# Editing an antibody Fv against a LexA DNA-binding domain protein

The target is a LexA repressor DNA-binding domain-containing protein from Paenibacillus.

Target sequence (residues cited without a prefix): MKNIKPLTRRQAEVLEFIKSFVSSNGYPPTIREISRFMNHQSPSSAFKLLEQLVNKGFIKKGPGPRMLQILKQK

Starting Fv (heavy chain H: and light chain L:, each numbered sequentially): VH: QVQLVQSGAEVKKPGASVKVSCKAFGYTFIIHYMHWVRQAPGQGLEWVGWINPLIGRTNYAQKFQGRVTMTRDTSISTAYMELSRLRSDDTAVYYCARQNIHRGGIDIWGQGTMVTVSS VL: DIQMTQSPSSVSASVGDRVTIACRASESVGSDLNWYQQRPGKAPQLLIYAASSLQSGVPSRFSGSGSGTDFTLTINSLQPEDFATYYCQQLYKEPFTFGGGTKLEIK

The two are predicted to dock like this:
């Protein structure tokens, strides 16, 4: 099964933001910037969403505040 | 030079609609929220709503629900606010203002658009 | 809706004075509080964001403090160009309400 992405609408919107932010700034957004994009949602809500993007293979996270990498798509 | 440039003053009759434009210069339009704020003559500031230009999502203050529509055209870095069924107490200066994604402040304001509603 | 109450509604002060303006929220807004200056006939300008962070290009005589429900803007050594109206705004919960404003008149 190809071409079916199990991203929720919210997850897809955040991934698009991360891509646009990187394109605009040359570096990935922090959790605080992502939280602000998410209509000022808590950092824990942003962390939870980013974990889903990691688990689904769309991004990779490290321990630093901007250690976030967009992974290739299927 | 980061700036927001708004469309010119409007004079409208009660019951009409007005659409104000706000063109962004010098920054990446789609990653920063755009707010709309109004100020009646001699009065304070009143928040109207915001638009997320990347995804087109909006949020309006309750008193404007059903009368305001905020849109954008990302190809020309322009936000719009349309207010319908105008009445005399909608007479105000309408501002667009960018919320900075990096710091969170509403740091760049347009020059304002005077909308006068008179019979 | 979170009501933002500014006090005083107006103040007269002399050049060189220290002026303090208060803003009280009807419920906690954490540190999500901005301060703006509006000169007559002009758009508002951001002074302070996140309760205490000074916006770039704003003179150091301006400072903000507080968290939760009680906030203050302080102007040290008032200058003639500080004649303006000052607004607080919470950005914690929509609608993002403003205070009623404080008009600063210089004697």
């Amino acid at each position: 099964m190809k071409n079916i992405k199990p991203l929720t609408r919210r997850q897809a919107e955040v991934l698009e933001f991360i891509k646009s932010f990187v394109s605009s700034n040359g570096y990935p957004p922090t959790i605080r910037e992502i939280s602000r994009f998410m209509n000022h949602q808590s950092p824990s809500s942003a962390f939870k969403l980013l974990e889903q993007l990691v688990n689904k293979g769309f991004i990779k996270k490290g321990p630093g505040p901007r250690m976030l990498q967009i992974l290739k798509q299927k | 030079q980061v700036q927001l440039v708004q469309s010119g003053a409007e004079v409208k009759k009660p019951g009409a609609s007005v659409k104000v434009s706000c063109k962004a210069f010098g920054y990446t339009f789609i990653i920063h929220y755009m707010h709309w704020v109004r100020q009646a003559p001699g009065q304070g500031l009143e928040w109207v709503g915001w638009i997320n230009p990347l995804i087109g999502r909006t949020n309006y203050a309750q008193k404007f629900q059903g009368r305001v529509t905020m849109t954008r055209d990302t190809s020309i870095s322009t936000a719009y606010m349309e207010l319908s069924r105008l009445r005399s107490d909608d007479t105000a200066v309408y501002y667009c203002a960018r919320q900075n994604i990096h710091r969170g402040g509403i740091d760049i304001w347009g020059q304002g658009t005077m909308v006068t509603v008179s019979s | 809706d979170i009501q933002m109450t500014q006090s005083p509604s107006s103040v007269s002060a002399s050049v060189g004075d220290r002026v303090t303006i208060a803003c009280r929220a009807s419920e906690s807004v954490g540190s999500d509080l901005n301060w703006y200056q509006q000169r007559p006939g002009k758009a508002p300008q951001l002074l302070i964001y996140a309760a205490s962070s000074l916006q770039s290009g704003v003179p150091s005589r301006f400072s903000g403090s507080g968290s939760g429900t009680d906030f203050t803007l302080t102007i040290n050594s008032l200058q003639p160009e500080d004649f303006a109206t000052y607004y607080c705004q919470q950005l914690y919960k929509e609608p993002f309400t403003f205070g009623g404003g404080t008009k600063l008149e210089i004697k």

Every structure and binding outcome here comes from computation rather than experiment.

## Step 1: H:I101W

If H:I101W is the only change to the starting design, does binding stay the same? No, it is predicted to fall sharply, and the start remains the working design.

In CDR-H3, H:I101 nestles against target F17, R36 and F37, and its backbone hydrogen-bonds to R36. With tryptophan, the Fv cannot be placed reliably on the target. The large indole probably overfills the space between these helical residues.

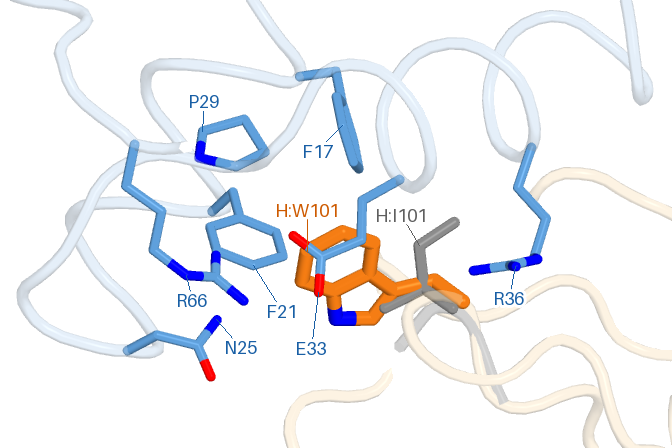
H:I101W is laid onto the earlier pose near F17, F21, E33 and R36, with the old side chain gray, the new one orange and target residues blue. In every panel, a dashed line is a polar contact in that particular model; a bond that most other predictions lack is treated as absent in the text.

## Step 2: L:F96Y

What is the verdict on L:F96Y? It is predicted to be strongly beneficial, and it joins the working design.

In CDR-L3, L:F96 only grazes target H40. Tyrosine keeps the ring, adds a hydroxyl and hydrogen-bonds to N39. A ring with a polar group plausibly suits this polar target loop better than a purely hydrophobic one.

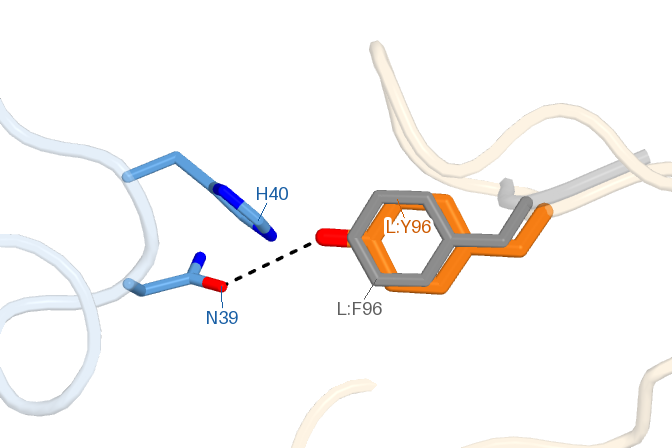
L:F96Y is shown with target N39 and H40.

## Step 3: H:L54Q and L:L91H

How do H:L54Q and L:L91H change binding? Together they erode predicted binding, so neither is kept.

In CDR-H2, H:L54 rests against target E16, F17 and F37. Glutamine retains those contacts and adds a hydrogen bond to the E13 backbone. In CDR-L3, both L:L91 and its replacement merely brush H40. Placing an amide against phenylalanines may cost more than the new bond repays, though the effects of the two edits cannot be separated.

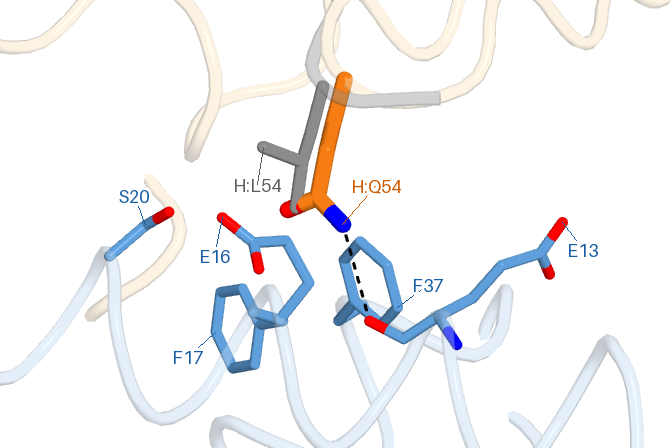
H:L54Q is shown with target E13, E16, F17 and F37.

## Step 4: H:I31V and H:L54Y

With H:I31V and H:L54Y as the only differences, does binding hold steady? No, it is computed to drop steeply, and both edits are set aside.

H:I31 in CDR-H1 lies against target F17, S20 and F21, sharing F17 with H:L54. The variant has no dependable bound structure. Valine may leave a gap, tyrosine may crowd the helix, or both.

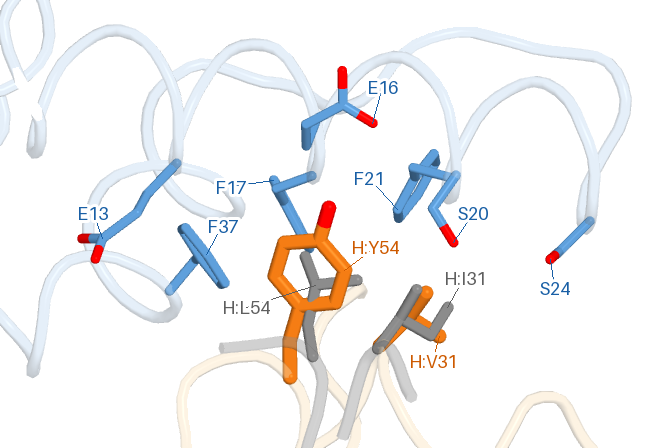
H:I31V and H:L54Y appear with target E16, F17, S20, F21 and F37.

## Step 5: H:T28R

What is the verdict on H:T28R? The prediction is detrimental, so threonine stays.

H:T28 in CDR-H1 touches target S24 and hydrogen-bonds to it. Arginine does both as well, so the contacts do not explain the loss. Holding a long, flexible side chain in place may simply cost more.

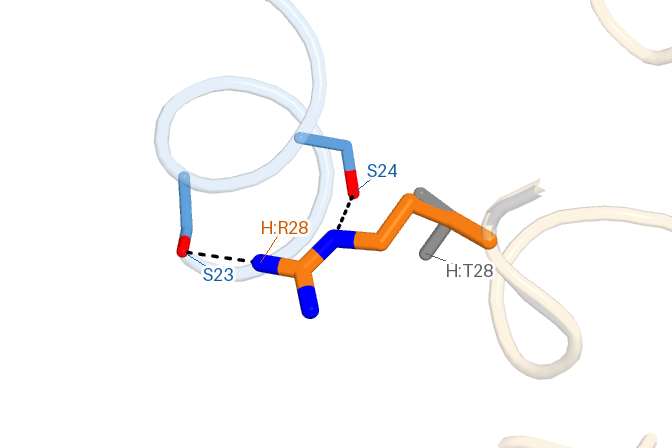
H:T28R is shown beside target S23 and S24.

## Step 6: H:L54R

What does H:L54R do to binding? It severely weakens modelled binding and is dropped.

Leucine's neighbours include the acidic target E16, which might seem to invite arginine, but also the hydrophobic F17 and F37. No trustworthy pose emerges for the variant. Together with the glutamine and tyrosine variants, this suggests that the site prefers a medium-sized, nonpolar side chain.

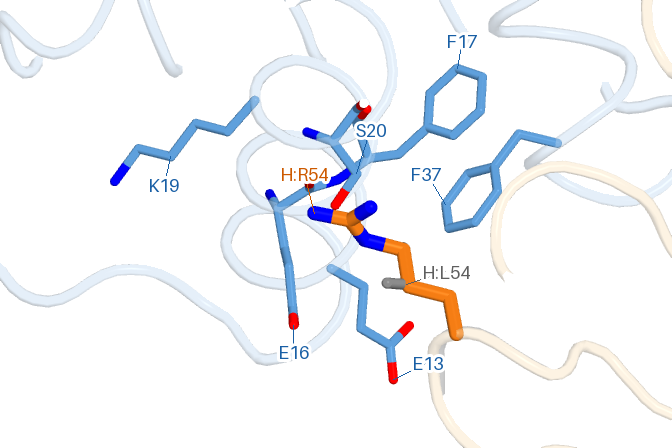
H:L54R is laid onto the earlier pose near target E13, E16, F17 and F37.

## Step 7: H:Y33M and H:R57Y

If only H:Y33M and H:R57Y differ from the working design, is binding unchanged? No, a large decrease is predicted, and neither edit goes forward.

H:Y33 in CDR-H1 leans on target F37 and hydrogen-bonds to its backbone, while H:R57 in CDR-H2 forms a salt bridge with E13. The edits remove the ring from one position and the charge from the other, and the bound arrangement becomes uncertain. This step alone cannot divide the blame.

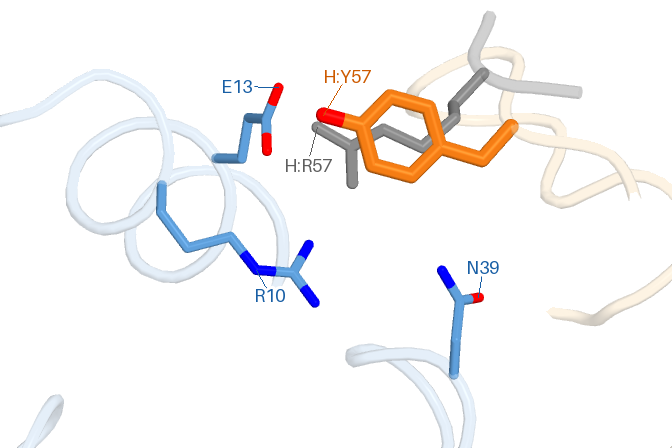
H:R57Y is shown with target R10, E13 and N39.

## Step 8: H:Q99T

What is the verdict on H:Q99T? It is computed to be highly detrimental, so glutamine stays.

H:Q99 in CDR-H3 hydrogen-bonds to target H40 in the starting design but hardly reaches it in the working design. So light a contact does not explain why threonine leaves no reliable pose. The shorter, branched side chain might disturb the loop that presents H:I101 and H:H102.

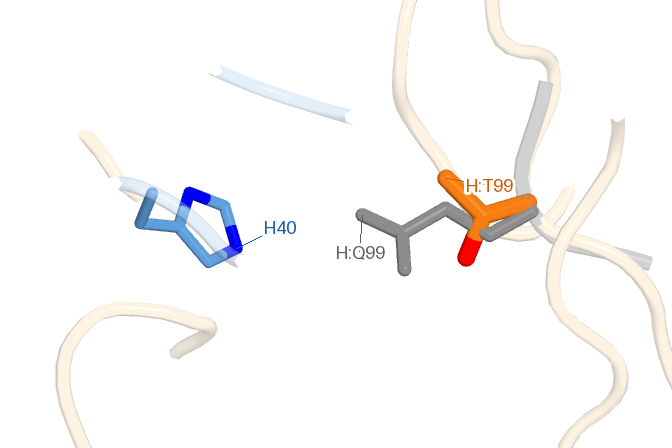
H:Q99T is laid onto the earlier pose beside target H40.

## Step 9: H:R57D

How does H:R57D change binding? It greatly erodes predicted binding and is not kept.

Arginine pairs its positive charge with target E13. Aspartate is shorter and negative, so it cannot form that salt bridge and may repel the glutamate. This remains an inference, because the variant cannot be positioned with confidence.

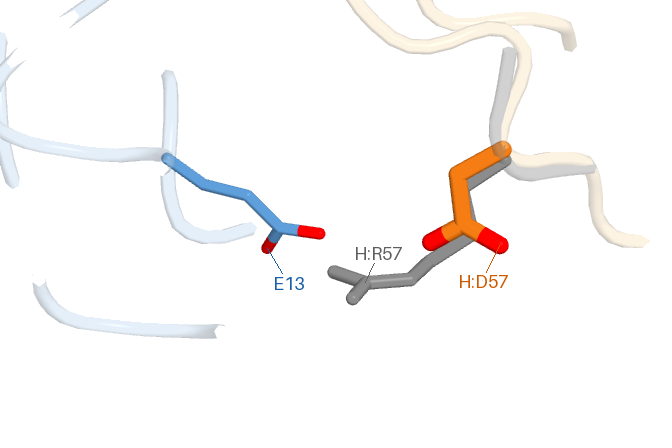
H:R57D is laid onto the earlier pose beside target E13.

## Step 10: L:L91Y

If L:L91Y is the only difference, does binding remain the same? Yes, it is expected to stay about the same, and the working design keeps leucine.

Like leucine and histidine before it, tyrosine only skims target H40. This position seems to lie at the rim of the interface, where a larger side chain fits without gaining a useful partner.

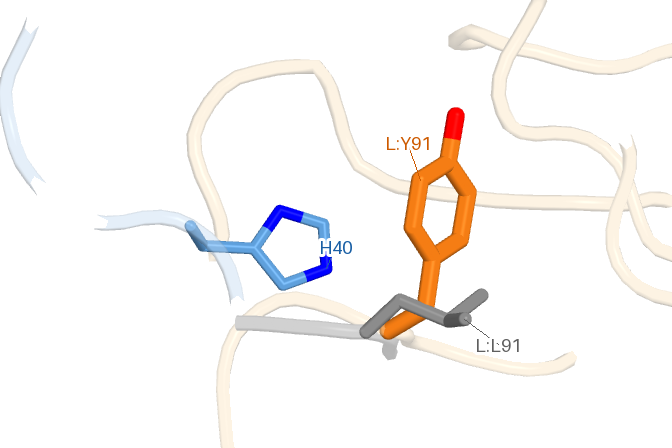
L:L91Y is shown with target H40.

## Step 11: L:E94D and L:Y96H

What is the verdict on L:E94D with L:Y96H? The pair is predicted to be beneficial, and both edits enter the working design.

Beforehand, both CDR-L3 residues hydrogen-bond to target N39. Afterwards those bonds are gone: L:D94 just brushes N39, and L:H96 just brushes H40. Their contacts therefore do not account for the gain. Smaller side chains that remain polar may let the target loop settle more comfortably, but neither edit can be credited alone.

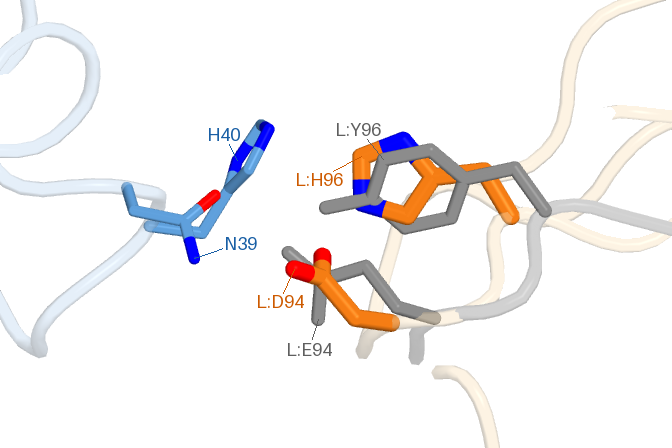
L:E94D and L:Y96H appear with target N39 and H40.

## Step 12: H:I31L and H:Y33F

What do H:I31L and H:Y33F do to binding? They leave predicted binding roughly as it is and are not adopted.

H:L31 covers target F17, S20 and F21 as isoleucine does. H:F33 still lies against F37 but loses tyrosine's contact with N39 and its hydrogen bonds to the F37 and N39 backbones. The ring appears to matter more than the hydroxyl, unless the two edits offset each other.

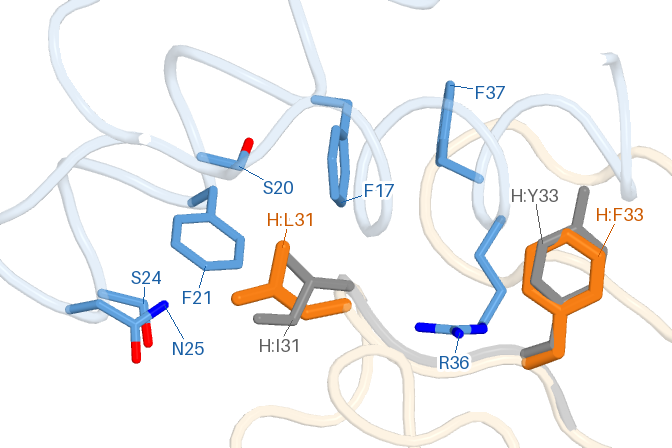
H:I31L and H:Y33F appear with target F17, S20, F21 and F37.

## Step 13: H:N52V

With H:N52V as the sole change, does binding hold steady? No, it is modelled to decrease, so asparagine stays.

Either side chain at this CDR-H2 position touches target F37. With valine, however, H:I31 loses its contact with F17. The branched side chain may shift the neighbouring loop, so added hydrophobicity beside an aromatic ring need not improve the overall fit.

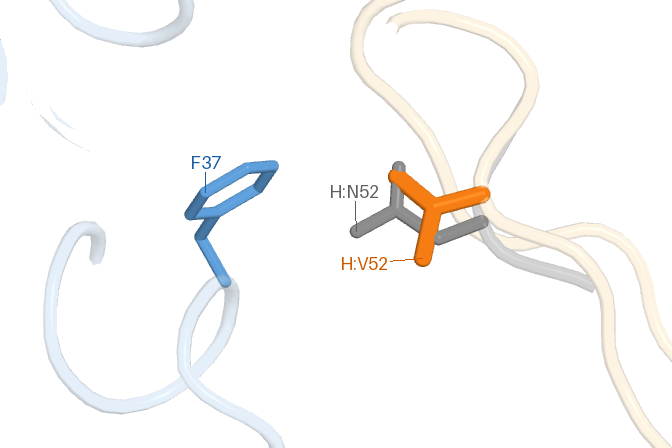
H:N52V is shown with target F37.

## Step 14: H:R57Y

What is the verdict on H:R57Y by itself? It is predicted to be very detrimental and is discarded.

H:R57 bridges to target E13 while lying close to the like charges of R9 and R10. Tyrosine would relieve that repulsion but forfeit the salt bridge, and it yields no convincing pose. Since neutral and negative replacements both fare badly, the pairing with E13 seems to outweigh the repulsion. This edit could also suffice to explain step 7.

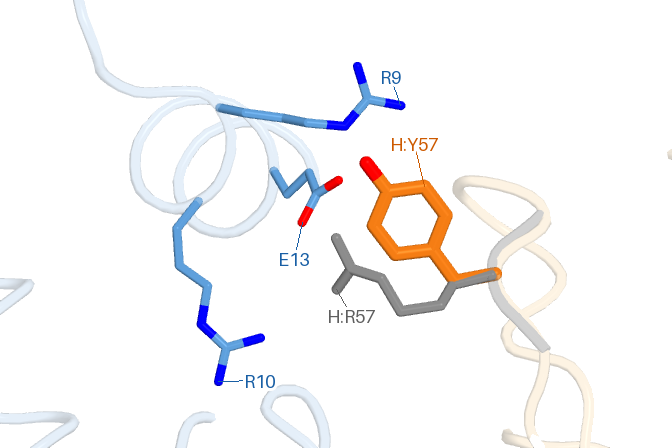
H:R57Y is laid onto the earlier pose near target R9, R10 and E13.

## Step 15: H:I101Q and L:D94H

How do H:I101Q and L:D94H change binding? They cut computed binding sharply, and neither is carried forward.

H:I101 sits among target F17, R36 and F37, whereas L:D94 scarcely meets N39. The variant's placement is too uncertain to reveal new contacts. A polar amide in the hydrophobic patch is the likelier cause, although the light-chain edit may contribute.

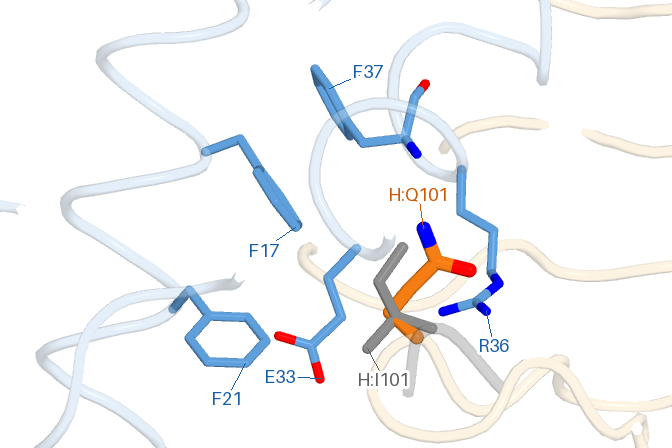
H:I101Q is shown with target F17, F21, E33, R36 and F37.

## Step 16: H:N100S

If H:N100S is the only difference, does binding remain the same? Yes, the prediction hardly moves, and asparagine is retained.

Both side chains at this CDR-H3 position make only glancing contact with target R36. With serine, the adjacent H:I101 also reaches F21, but that extra contact brings no clear advantage.

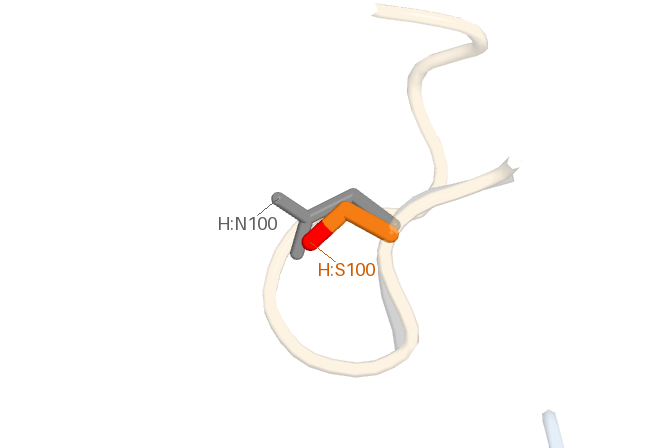
H:N100S is shown with no target residue close enough to be drawn.

## What this target wants from a binder

The best design is the one from step 11, which differs from the start by L:E94D and L:F96H. It is predicted to bind far better than the start, with moderate confidence in the modelled interface.

Final sequence: VH: QVQLVQSGAEVKKPGASVKVSCKAFGYTFIIHYMHWVRQAPGQGLEWVGWINPLIGRTNYAQKFQGRVTMTRDTSISTAYMELSRLRSDDTAVYYCARQNIHRGGIDIWGQGTMVTVSS VL: DIQMTQSPSSVSASVGDRVTIACRASESVGSDLNWYQQRPGKAPQLLIYAASSLQSGVPSRFSGSGSGTDFTLTINSLQPEDFATYYCQQLYKDPHTFGGGTKLEIK

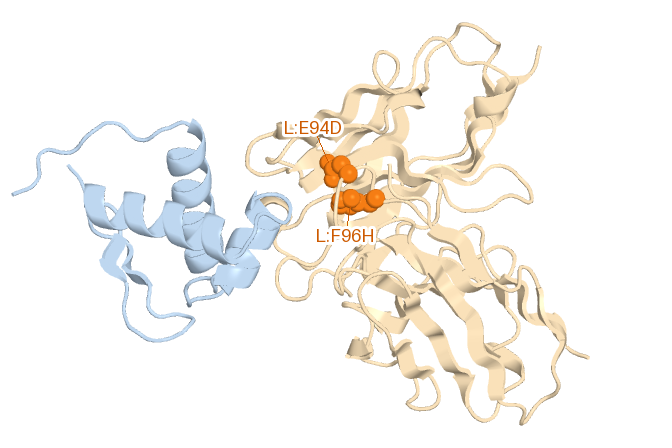
The whole final complex shows the target in pale blue and the binder in pale orange, with side chains that differ from the start as orange spheres.

The predictions favor a heavy chain that covers target F17, F21 and F37 with well-fitted hydrophobic side chains. That means medium-sized aliphatic residues at H:31, H:54 and H:101, and probably an aromatic ring at H:33, whose hydroxyl looks optional. Around this patch, they favor arginine at H:57 to pair with E13, along with the existing H:T28, H:N52 and H:Q99. H:W50, H:I55 and H:H102 also contact the target, but no edit tests them.

Facing the target's N39 and H40 loop, the predictions favor polar light-chain residues, with L:D94 and L:H96 the best combination tried. L:91 and H:100 tolerate at least some change.

The predictions argue against bulky or polar replacements at H:54 and H:101, loss of the positive charge at H:57, and short, branched side chains at H:52 and H:99. An added hydrogen bond or contact does not by itself ensure better predicted binding.